The binder discussed here covers a mixed surface on the large ribosomal RNA subunit accumulation protein YceD from Thioalkalivibrio. A helix bearing glutamates and leucines lies at the centre, flanked by an acidic loop, a hydrophobic loop and a second short helix. The binder is a 115-residue nanobody, numbered sequentially along its chain rather than by an antibody scheme. All structures and binding effects below are computed, not observed.

Target sequence, possibly one domain of the protein: MSRIPVSLDPWQPRARHLEFEGDLRAEELPRLRADALPGHPLRVHAQFQLERGALDEIRLSGTITGELWQTCQRCLQPMAWEFRLEPDAVLLPPEGTPAGMSEGDDFVALEADGLLRPAAWVEEEILLAWPLVPRHADCEPAAGAEFEEGEGAENPFAVLEQLKKGGPDRGGS

Starting binder: QVQLVESGGALVQPGGSLRLSCAASGFTVKDKIVRWYRQAPGKEREWVAGMSSSGTRTSYEDSVKGRFTISRDDARNTVYLQMNSLKPEDTAVYYCNVVGYGNYWGQGTQVTVSS

This is the structural model for those sequences.
């Protein structure tokens, strides 16, 4: 199993199966670094393989794991997002229709030079899975925080919660 | 000056179709991830669809697969959601989101599916 290259030509005729594994540094993941909460870990580990099929198609699959931090939208404190993604897609050559394509396959586009850039691909997969409204499963709303309550906007228990401890129950936006 | 503005929400009958648009200004959608979310009354905002920066990786929430299609037109700086075979459960405010070198949200457009 080889370390993750900066770029590779997936159509090289020497191998039917290529495997790569390693950690990706934040400098290789500029969009994630820009969007993650600064001052906290940004860790990404990727394992992936390229499999050449009988119709000369290349299938890219693997496991992407890691951690990045975001601000909880309910309590406004930092929270970790630990992720495990298992992408599985067919490489789309720059000038062709992928051979062996089946209905429902996902695709990964190569750059115009025909090269795969693994760090960019990994970053795309993480961004695609990025949570909409990060929040802890169990936390108290902060004053001024925007959050959703279920059907409890007119819930009598919301009034009782306001009476405990003296803090505001909900911040407006 | 940075904006995402959704449009195209309307009242439609079950089985109908709508196309939502999301126009960006003050930044470009090119090379960024685009996503659609929706929020039904009394529910949390939920993910509906996402598309990679190249447009070749798309994914959908199970209840909309085969009915909704996300797309983008980078030259017009616009994201779309084509919604077919609409059901009453699709009633929600729909939001577009663009992420990567920033995280941008629109204000939403109302879709109502009712007879």
């Amino acid at each position: 199993m080889s370390r993750i290259p900066v770029s590779l030509d997936p159509w090289q005729p020497r191998a039917r199966h290529l495997e790569f594994e390693g950690d990706l540094r934040a400098e290789e993941l500029p969009r994630l670094r820009a969007d993650a909460l600064p001052g906290h870990p940004l860790r990404v580990h990727a394992q992936f393989q390229l499999e050449r099929g009988a119709l000369d198609e290349i299938r890219l699959s693997g496991t992407i794991t890691g951690e990045l931090w975001q601000t909880c939208q309910r309590c406004l404190q930092p929270m970790a997002w630990e992720f495990r993604l298992e992408p599985d897609a067919v490489l789309l050559p720059p000038e062709g229709t992928p051979a062996g394509m089946s209905e429902g396959d996902d695709f990964v586009a190569l750059e115009a030079d025909g090269l795969l850039r693994p760090a960019a691909w990994v970053e795309e997969e993480i961004l695609l899975a990025w949570p909409l409204v990060p929040r802890h499963a169990d936390c108290e709303p902060a004053a001024g925080a925007e959050f959703e309550e279920g059907e409890g906007a007119e819930n009598p228990f919301a009034v009782l919660e306001q009476l405990k401890k003296g803090g505001p129950d909900r911040g407006g936006s | 000056q940075v904006q995402l503005v959704e449009s195209g929400g309307a009242l439609v009958q079950p089985g109908g179709s709508l196309r939502l648009s999301c126009a960006a200004s003050g930044f470009t959608v090119k090379d960024k991830i685009v996503r659609w979310y929706r929020q039904a009354p009394g529910k949390e905002r939920e993910w509906v669809a996402g598309m990679s920066s190249s447009g070749t990786r798309t994914s959908y929430e199970d209840s909309v697969k085969g009915r909704f299609t996300i797309s983008r037109d980078d030259a017009r700086n616009t994201v779309y959601l084509q919604m077919n075979s609409l059901k009453p459960e699709d009633t929600a405010v729909y939001y577009c989101n663009v992420v990567g070198y920033g995280n941008y949200w629109g204000q939403g457009t109302q879709v109502t599916v009712s007879s």

At the start, the binder's CDR1 and CDR2 meet the target's central helix, Glu124 to Leu128. CDR2 also reaches the acidic loop around target Asp106, CDR3 lies by target Arg31 and Asp35, and the framework rests on target Leu132. Each round is made from the parent, meaning the best design so far, and compared with it. Edited residues are always the binder's, and the partners they touch are the target's.

Round 1 makes S52H in CDR2, where the serine packs against target Glu124. The edit is a predicted loss for binding. The variant has no reliable pose, so its contacts cannot explain the result, though the larger ring may not fit among its present neighbours.

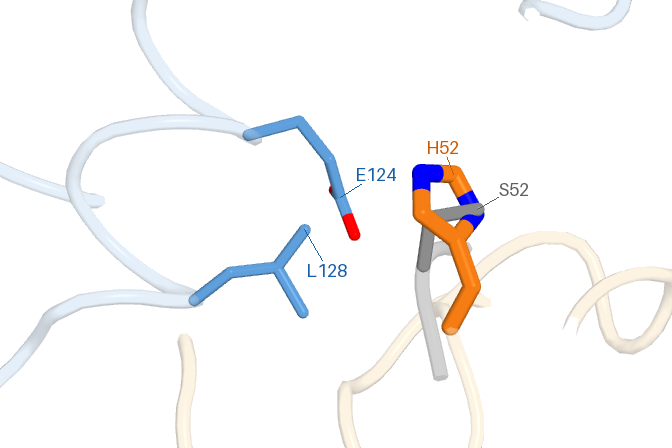
S52H beside target Glu124 and Leu128, with the old side chain gray, the new one orange and target residues blue. In every panel, a dashed line is a polar contact in that particular model; the discussion ignores those that don't recur across predictions.

Round 2 makes I33V in CDR1, where the isoleucine lies on target Glu124, Leu127 and Leu128. The variant's predicted affinity is much higher than the parent's. Valine keeps both leucines and leaves the glutamate as the pose shifts. Being one carbon smaller, it may let the binder settle more comfortably on the helix while staying hydrophobic. I33V is carried forward.

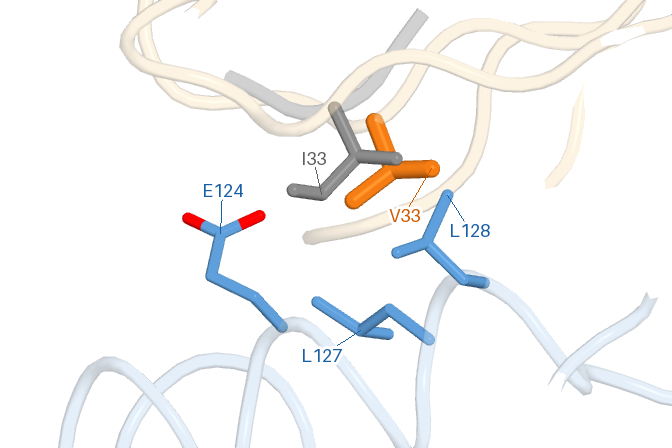
I33V with target Glu124, Leu127 and Leu128.

Round 3 makes R57T in CDR2. The arginine forms salt bridges with target Asp106 and Glu125 and packs on Asp106 and Val108. With this edit, the binder is expected to bind worse. The pose moves, and threonine touches only Val108. The likely cost is that nothing here replaces the arginine as a partner for the acidic groups.

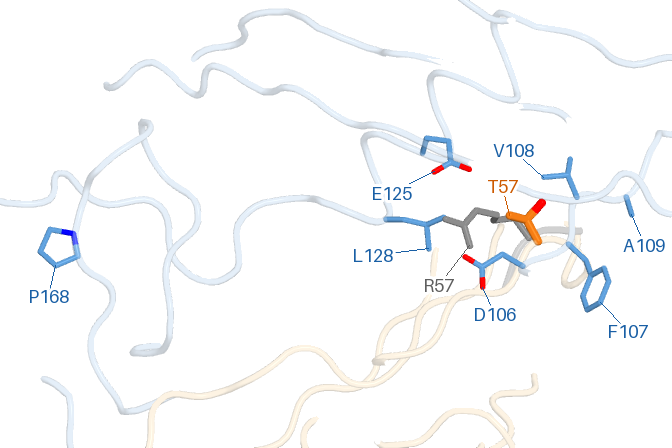
R57T with target Asp106, Val108, Glu125 and nearby residues.

Round 4 makes T56R in CDR2. The threonine packs on target Ala109 and hydrogen-bonds to its backbone through both main chain and side chain. The edit is a computed loss for binding. In a shifted pose, arginine keeps the main-chain bond, packs along Ala109 to Glu111, bonds to the Leu110 backbone and forms a salt bridge with Glu111. These contacts do not explain the loss, although threonine's side-chain bond to Ala109 is gone.

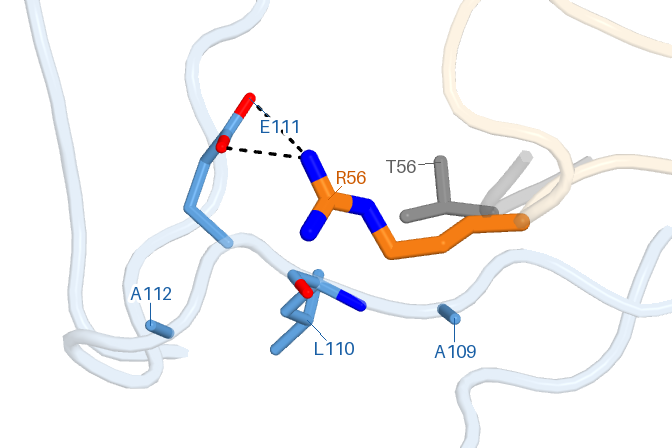
T56R with target Ala109, Leu110, Glu111 and Ala112.

Round 5 makes T58F in CDR2, where the threonine only grazes target Asp106 and Phe107. Modelled affinity is lower than the parent's. The pose shifts and the main chain bonds to that of Phe107, but the new ring finds no steady packing. It may add bulk with nothing to bury it against.

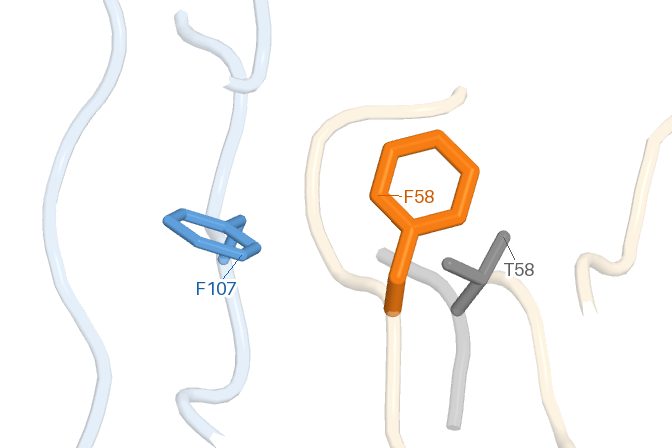
T58F with target Phe107.

Round 6 makes S59E at the end of CDR2, where the serine lightly brushes target Asp106. The edited binder is predicted to bind worse. The pose shifts, and the glutamate sits close to Asp106 and Glu125, so repulsion between like charges is the probable cause.

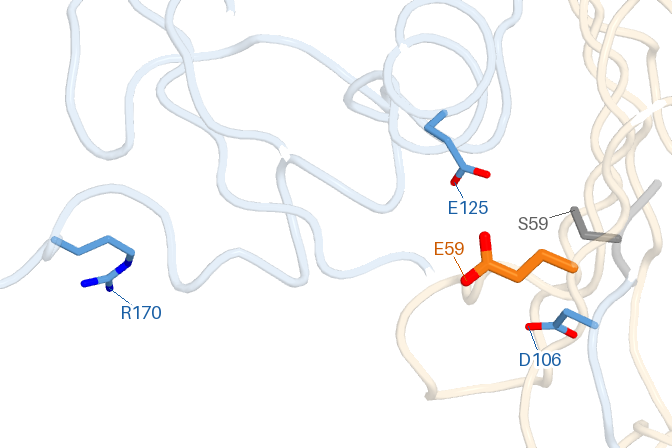
S59E with target Asp106, Glu125 and Arg170.

Round 7 makes G100E in CDR3, where the glycine backbone hydrogen-bonds to target Asp35. The edit is a large predicted loss for binding. No dependable pose emerges. Plausibly, the loop needs glycine's small size or flexibility, and an acid is unwelcome beside Asp35.

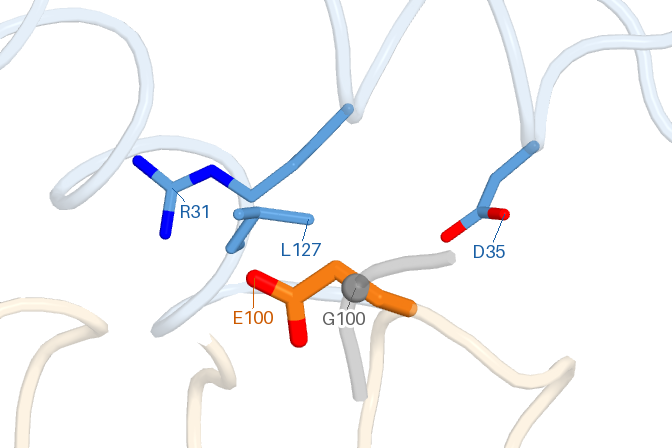
G100E laid onto the parent's pose, with target Arg31, Asp35 and Leu127.

Round 8 makes K32L in CDR1, where the lysine makes only glancing contact with target Arg31. Computed affinity is far lower than the parent's. The variant cannot be placed with confidence, and so slight an original contact does not explain why. The lysine may help shape its own loop.

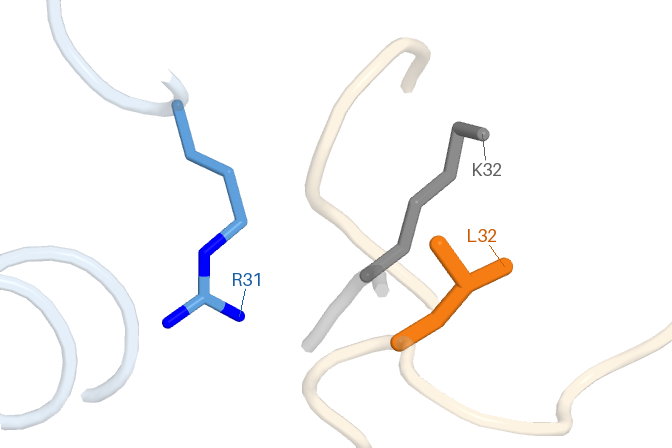
K32L with target Arg31.

Round 9 combines S52H and R57T in CDR2 with N103Q in CDR3. Ser52 packs on target Glu124, Arg57 bridges target Asp106 and Glu125 and packs on Val108, and Asn103 skims target Trp130 and Pro131. With these edits, the binder is expected to bind better, and all three are carried forward.

In the shifted pose, His52 packs on both glutamates and hydrogen-bonds to Glu125. Thr57 keeps Val108 and bonds to the Ala109 backbone, while Gln103 bonds to the Pro131 backbone. Elsewhere, binder Val33 regains Glu124, but binder Asp31 loses its bond to target Arg31 and binder Thr56 stops packing on Ala109. S52H and R57T each fare worse alone in earlier rounds. Perhaps removing the arginine makes room for histidine, which takes over Glu125, but no single edit can be credited.

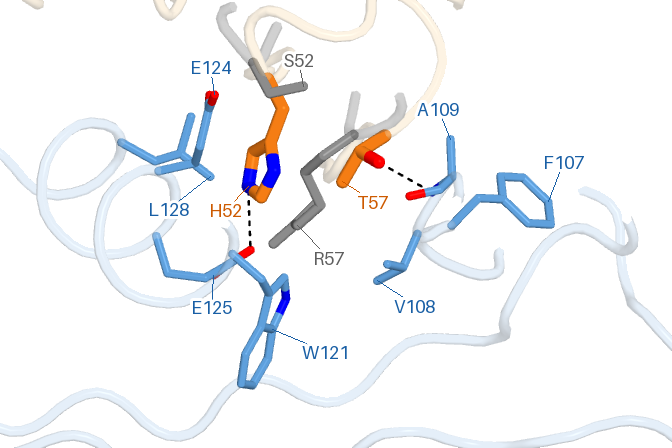
R57T and S52H with target Val108, Ala109, Glu124, Glu125 and nearby residues.

Round 10 makes R35M in CDR1. The arginine packs on target Leu128 and Trp130 and hydrogen-bonds to the backbone of both. The edit is a large computed loss for binding. No trustworthy pose is found. Methionine is long enough to pack but cannot donate those bonds, which suggests that they anchor the binder at the end of the helix.

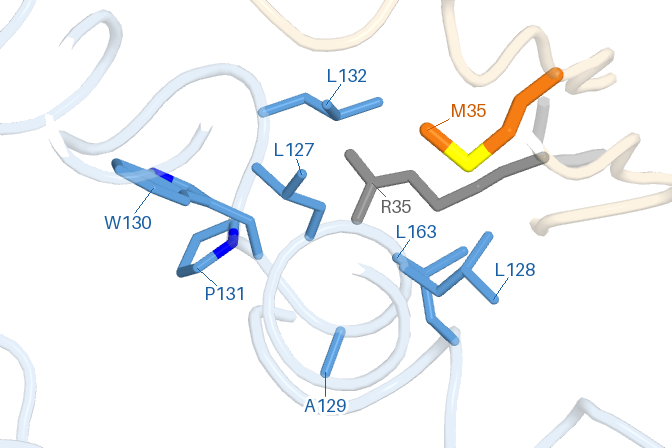
R35M with target Leu128, Trp130 and neighbouring residues.

Round 11 combines V34Y in CDR1 with S53K and S59G in CDR2. Val34 hardly reaches target Leu128, Ser53 bonds to target Glu124 through both backbone and side chain, and Ser59 packs on target Asp106. Predicted affinity is far lower than the parent's. The variant has no settled pose. Losing the serine's hold on Glu124 or crowding the fold with tyrosine could be responsible, but this round cannot separate the edits.

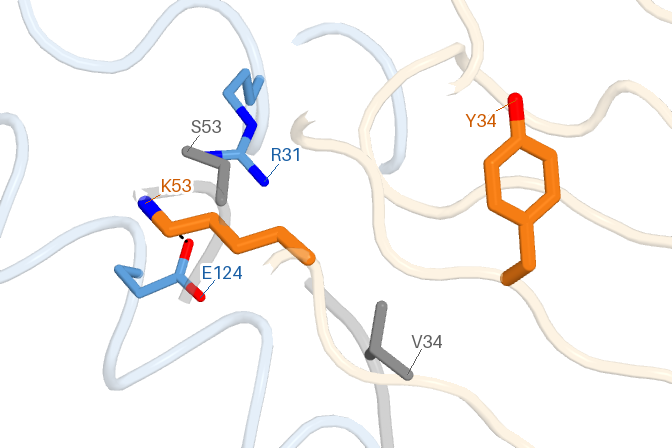
S53K and V34Y with target Arg31 and Glu124.

Round 12 makes T56R on the present parent, whose threonine only grazes target Leu92, Phe107 and Ala109. The edited binder is predicted to bind better, and T56R is carried forward. Arginine packs on Ala109 and bonds to the Leu110 backbone. As the pose shifts, binder His52 reaches target Trp121, binder Thr58 bonds to the target's Asp105 backbone, and binder Tyr60 meets target Gly104, while binder Ser59 and Lys65 lose their packing. The contrast with round 4 may lie in what is given up: there the threonine is well engaged, and here it contributes little.

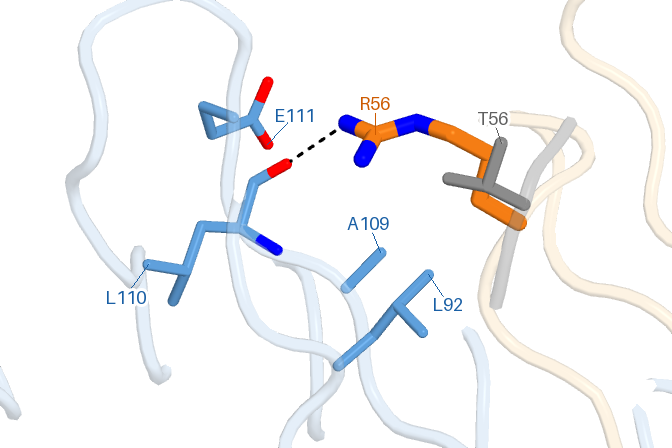
T56R with target Leu92, Ala109, Leu110 and Glu111.

Round 13 makes T57F in CDR2, where the threonine packs on target Val108 and bonds to the Ala109 backbone. The edit is a predicted loss for binding. The ring spreads over Asp106, Phe107, Val108 and Leu128, but the Ala109 bond disappears. In the shifted pose, binder Thr58 loses its bonds to the acidic loop and binder His52 leaves Trp121. The extra packing, and new contacts by binder Lys65 and Tyr101, apparently do not repay these losses.

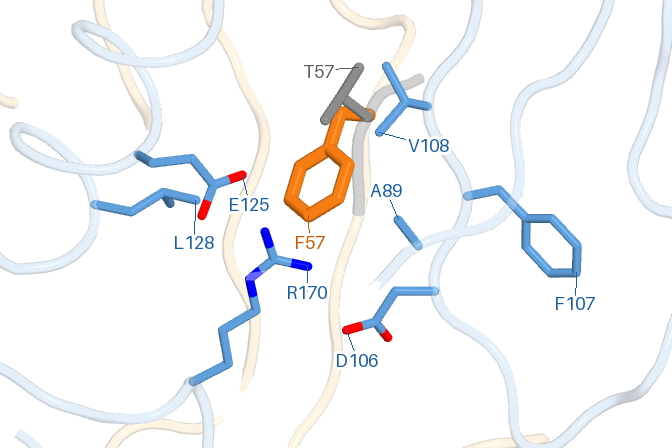
T57F with target Asp106, Phe107, Val108, Leu128 and nearby residues.

Round 14 makes Y101F in CDR3. The tyrosine packs on target Arg31 and Ala34, and its backbone bonds to target Asp35. Modelled affinity is about the same, and the parent stays. The pose shifts, phenylalanine holds no lasting target contact, and binder His52 leaves Trp121. The tyrosine's contacts therefore seem to contribute little.

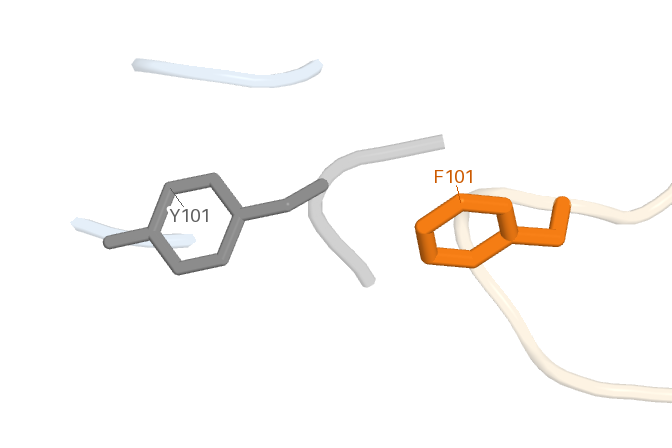
Y101F with the parent laid onto the new pose and no target residue close enough to draw.

Round 15 combines H52R and S59Y in CDR2 with Y101R in CDR3. His52 packs on target Trp121, Glu124, Glu125 and Leu128 and bonds to Glu125. Ser59 bonds to target Arg170, and Tyr101 touches target Arg31, Ala34 and Asp35. With these edits, the binder is expected to bind worse. Arg52 bridges Asp106 and Glu125, and Tyr59 bonds to Asp106, but Arg101 lies against the like-charged Arg31. The pose shifts, adding some bonds while binder Val33, Arg35 and Arg56 each give up a contact. Repulsion and disturbed packing may both matter, though no edit is isolated.

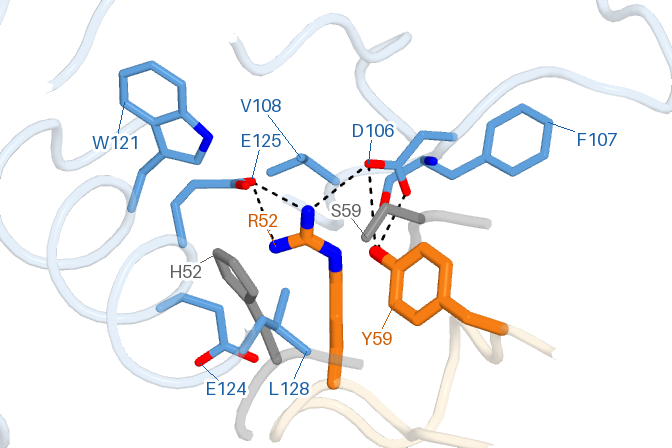
H52R and S59Y with target Asp106, Glu124, Glu125, Leu128 and nearby residues.

Round 16 makes H52K in CDR2, replacing the ring that lies among target Trp121, Glu124, Glu125 and Leu128. The edit is a computed loss for binding. Lysine packs on both glutamates and forms a salt bridge with Glu125, but misses Trp121 and Leu128. The pose shifts, and binder Thr58 and Tyr60 lose contacts with the acidic loop. In this parent, the ring's fit seems to be worth more than a positive charge.

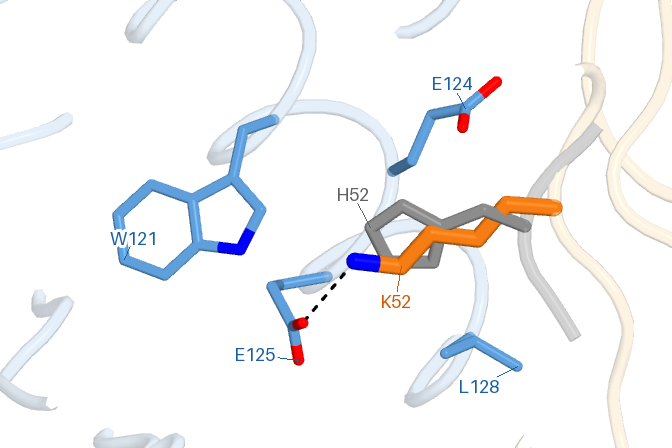
H52K with target Trp121, Glu124, Glu125 and Leu128.

Round 17 combines V33N, T57F and Q103L, one in each CDR. Val33 packs on target Glu124, Leu127 and Leu128, Thr57 holds target Val108 and Ala109, and Gln103 bonds to the target's Pro131 backbone. Predicted affinity is far lower than the parent's. No credible pose results. T57F alone costs less, so a polar group against the leucines, the loss of glutamine's bond, or both probably add to the damage.

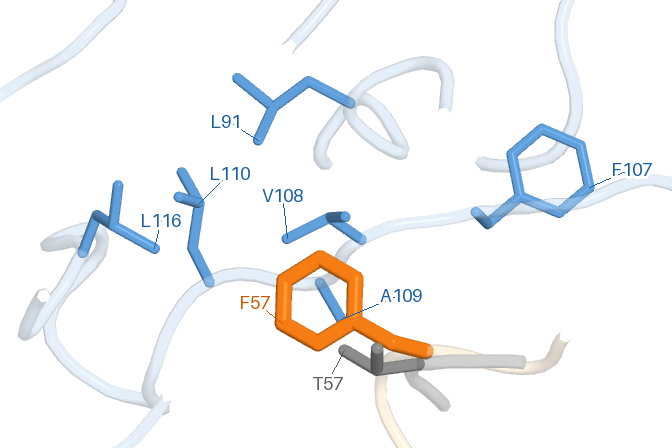
T57F in the variant laid onto the parent's pose, with target Phe107, Val108, Ala109 and nearby residues.

Round 18 makes S53K in CDR2, where the serine's backbone and side chain both bond to target Glu124. The edited binder is predicted to bind far worse. Its pose is unresolved. Although lysine complements glutamate in charge, it is probably too long to reproduce serine's close hydrogen bonding. This edit could by itself account for round 11.

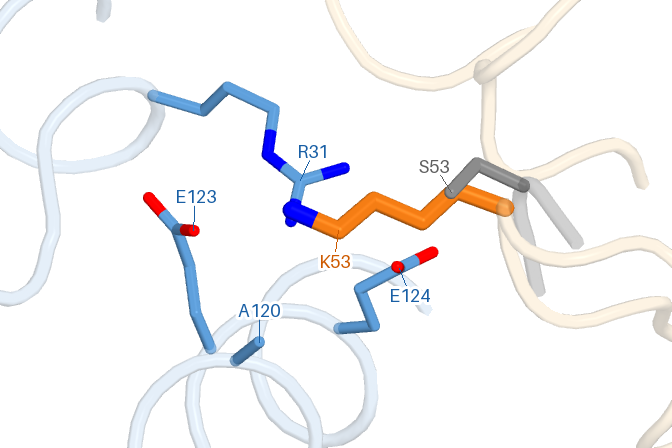
S53K laid onto the parent's pose, with target Arg31, Ala120, Glu123 and Glu124.

The best design overall comes from round 12 and carries I33V, S52H, T56R, R57T and N103Q. It is predicted to bind far better than the starting binder, with a confidently modelled interface.

Final binder: QVQLVESGGALVQPGGSLRLSCAASGFTVKDKVVRWYRQAPGKEREWVAGMHSSGRTTSYEDSVKGRFTISRDDARNTVYLQMNSLKPEDTAVYYCNVVGYGQYWGQGTQVTVSS

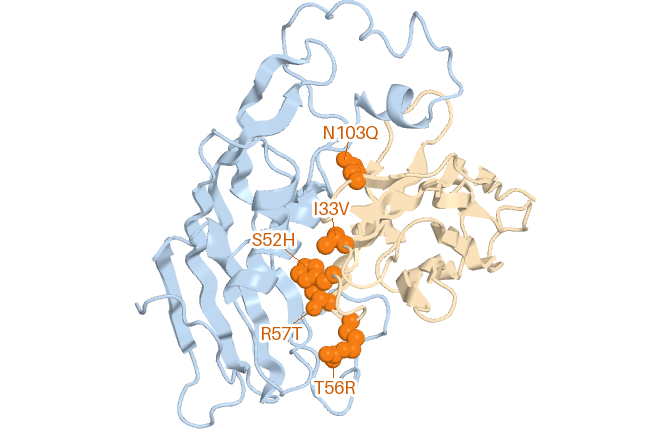
The whole final complex, with the target pale blue, the binder pale orange and side chains that differ from the start as orange spheres.

The predictions favor a close fit to the target's central helix. On the binder, that means a compact hydrophobic valine at 33 against target Leu127 and Leu128, arginine at 35 to bond to the Leu128 and Trp130 backbone, and a small serine at 53 for Glu124. Histidine at 52 suits the space by target Glu125, as part of a set with Thr57 and Gln103. In that setting, binder Arg56, Thr57 and Thr58 bond along the backbone of the acidic loop, and Gln103 bonds to that of Pro131. Binder Lys32 and Gly100 are best kept, while position 101 tolerates phenylalanine as well as tyrosine.

The predictions disfavor an acid at binder position 59 or 100, phenylalanine at 57 or 58, and lysine at 52 or 53, despite the glutamates nearby. On this surface, a new salt bridge or broader packing does not guarantee a predicted gain, and an edit's value can reverse once its neighbours change.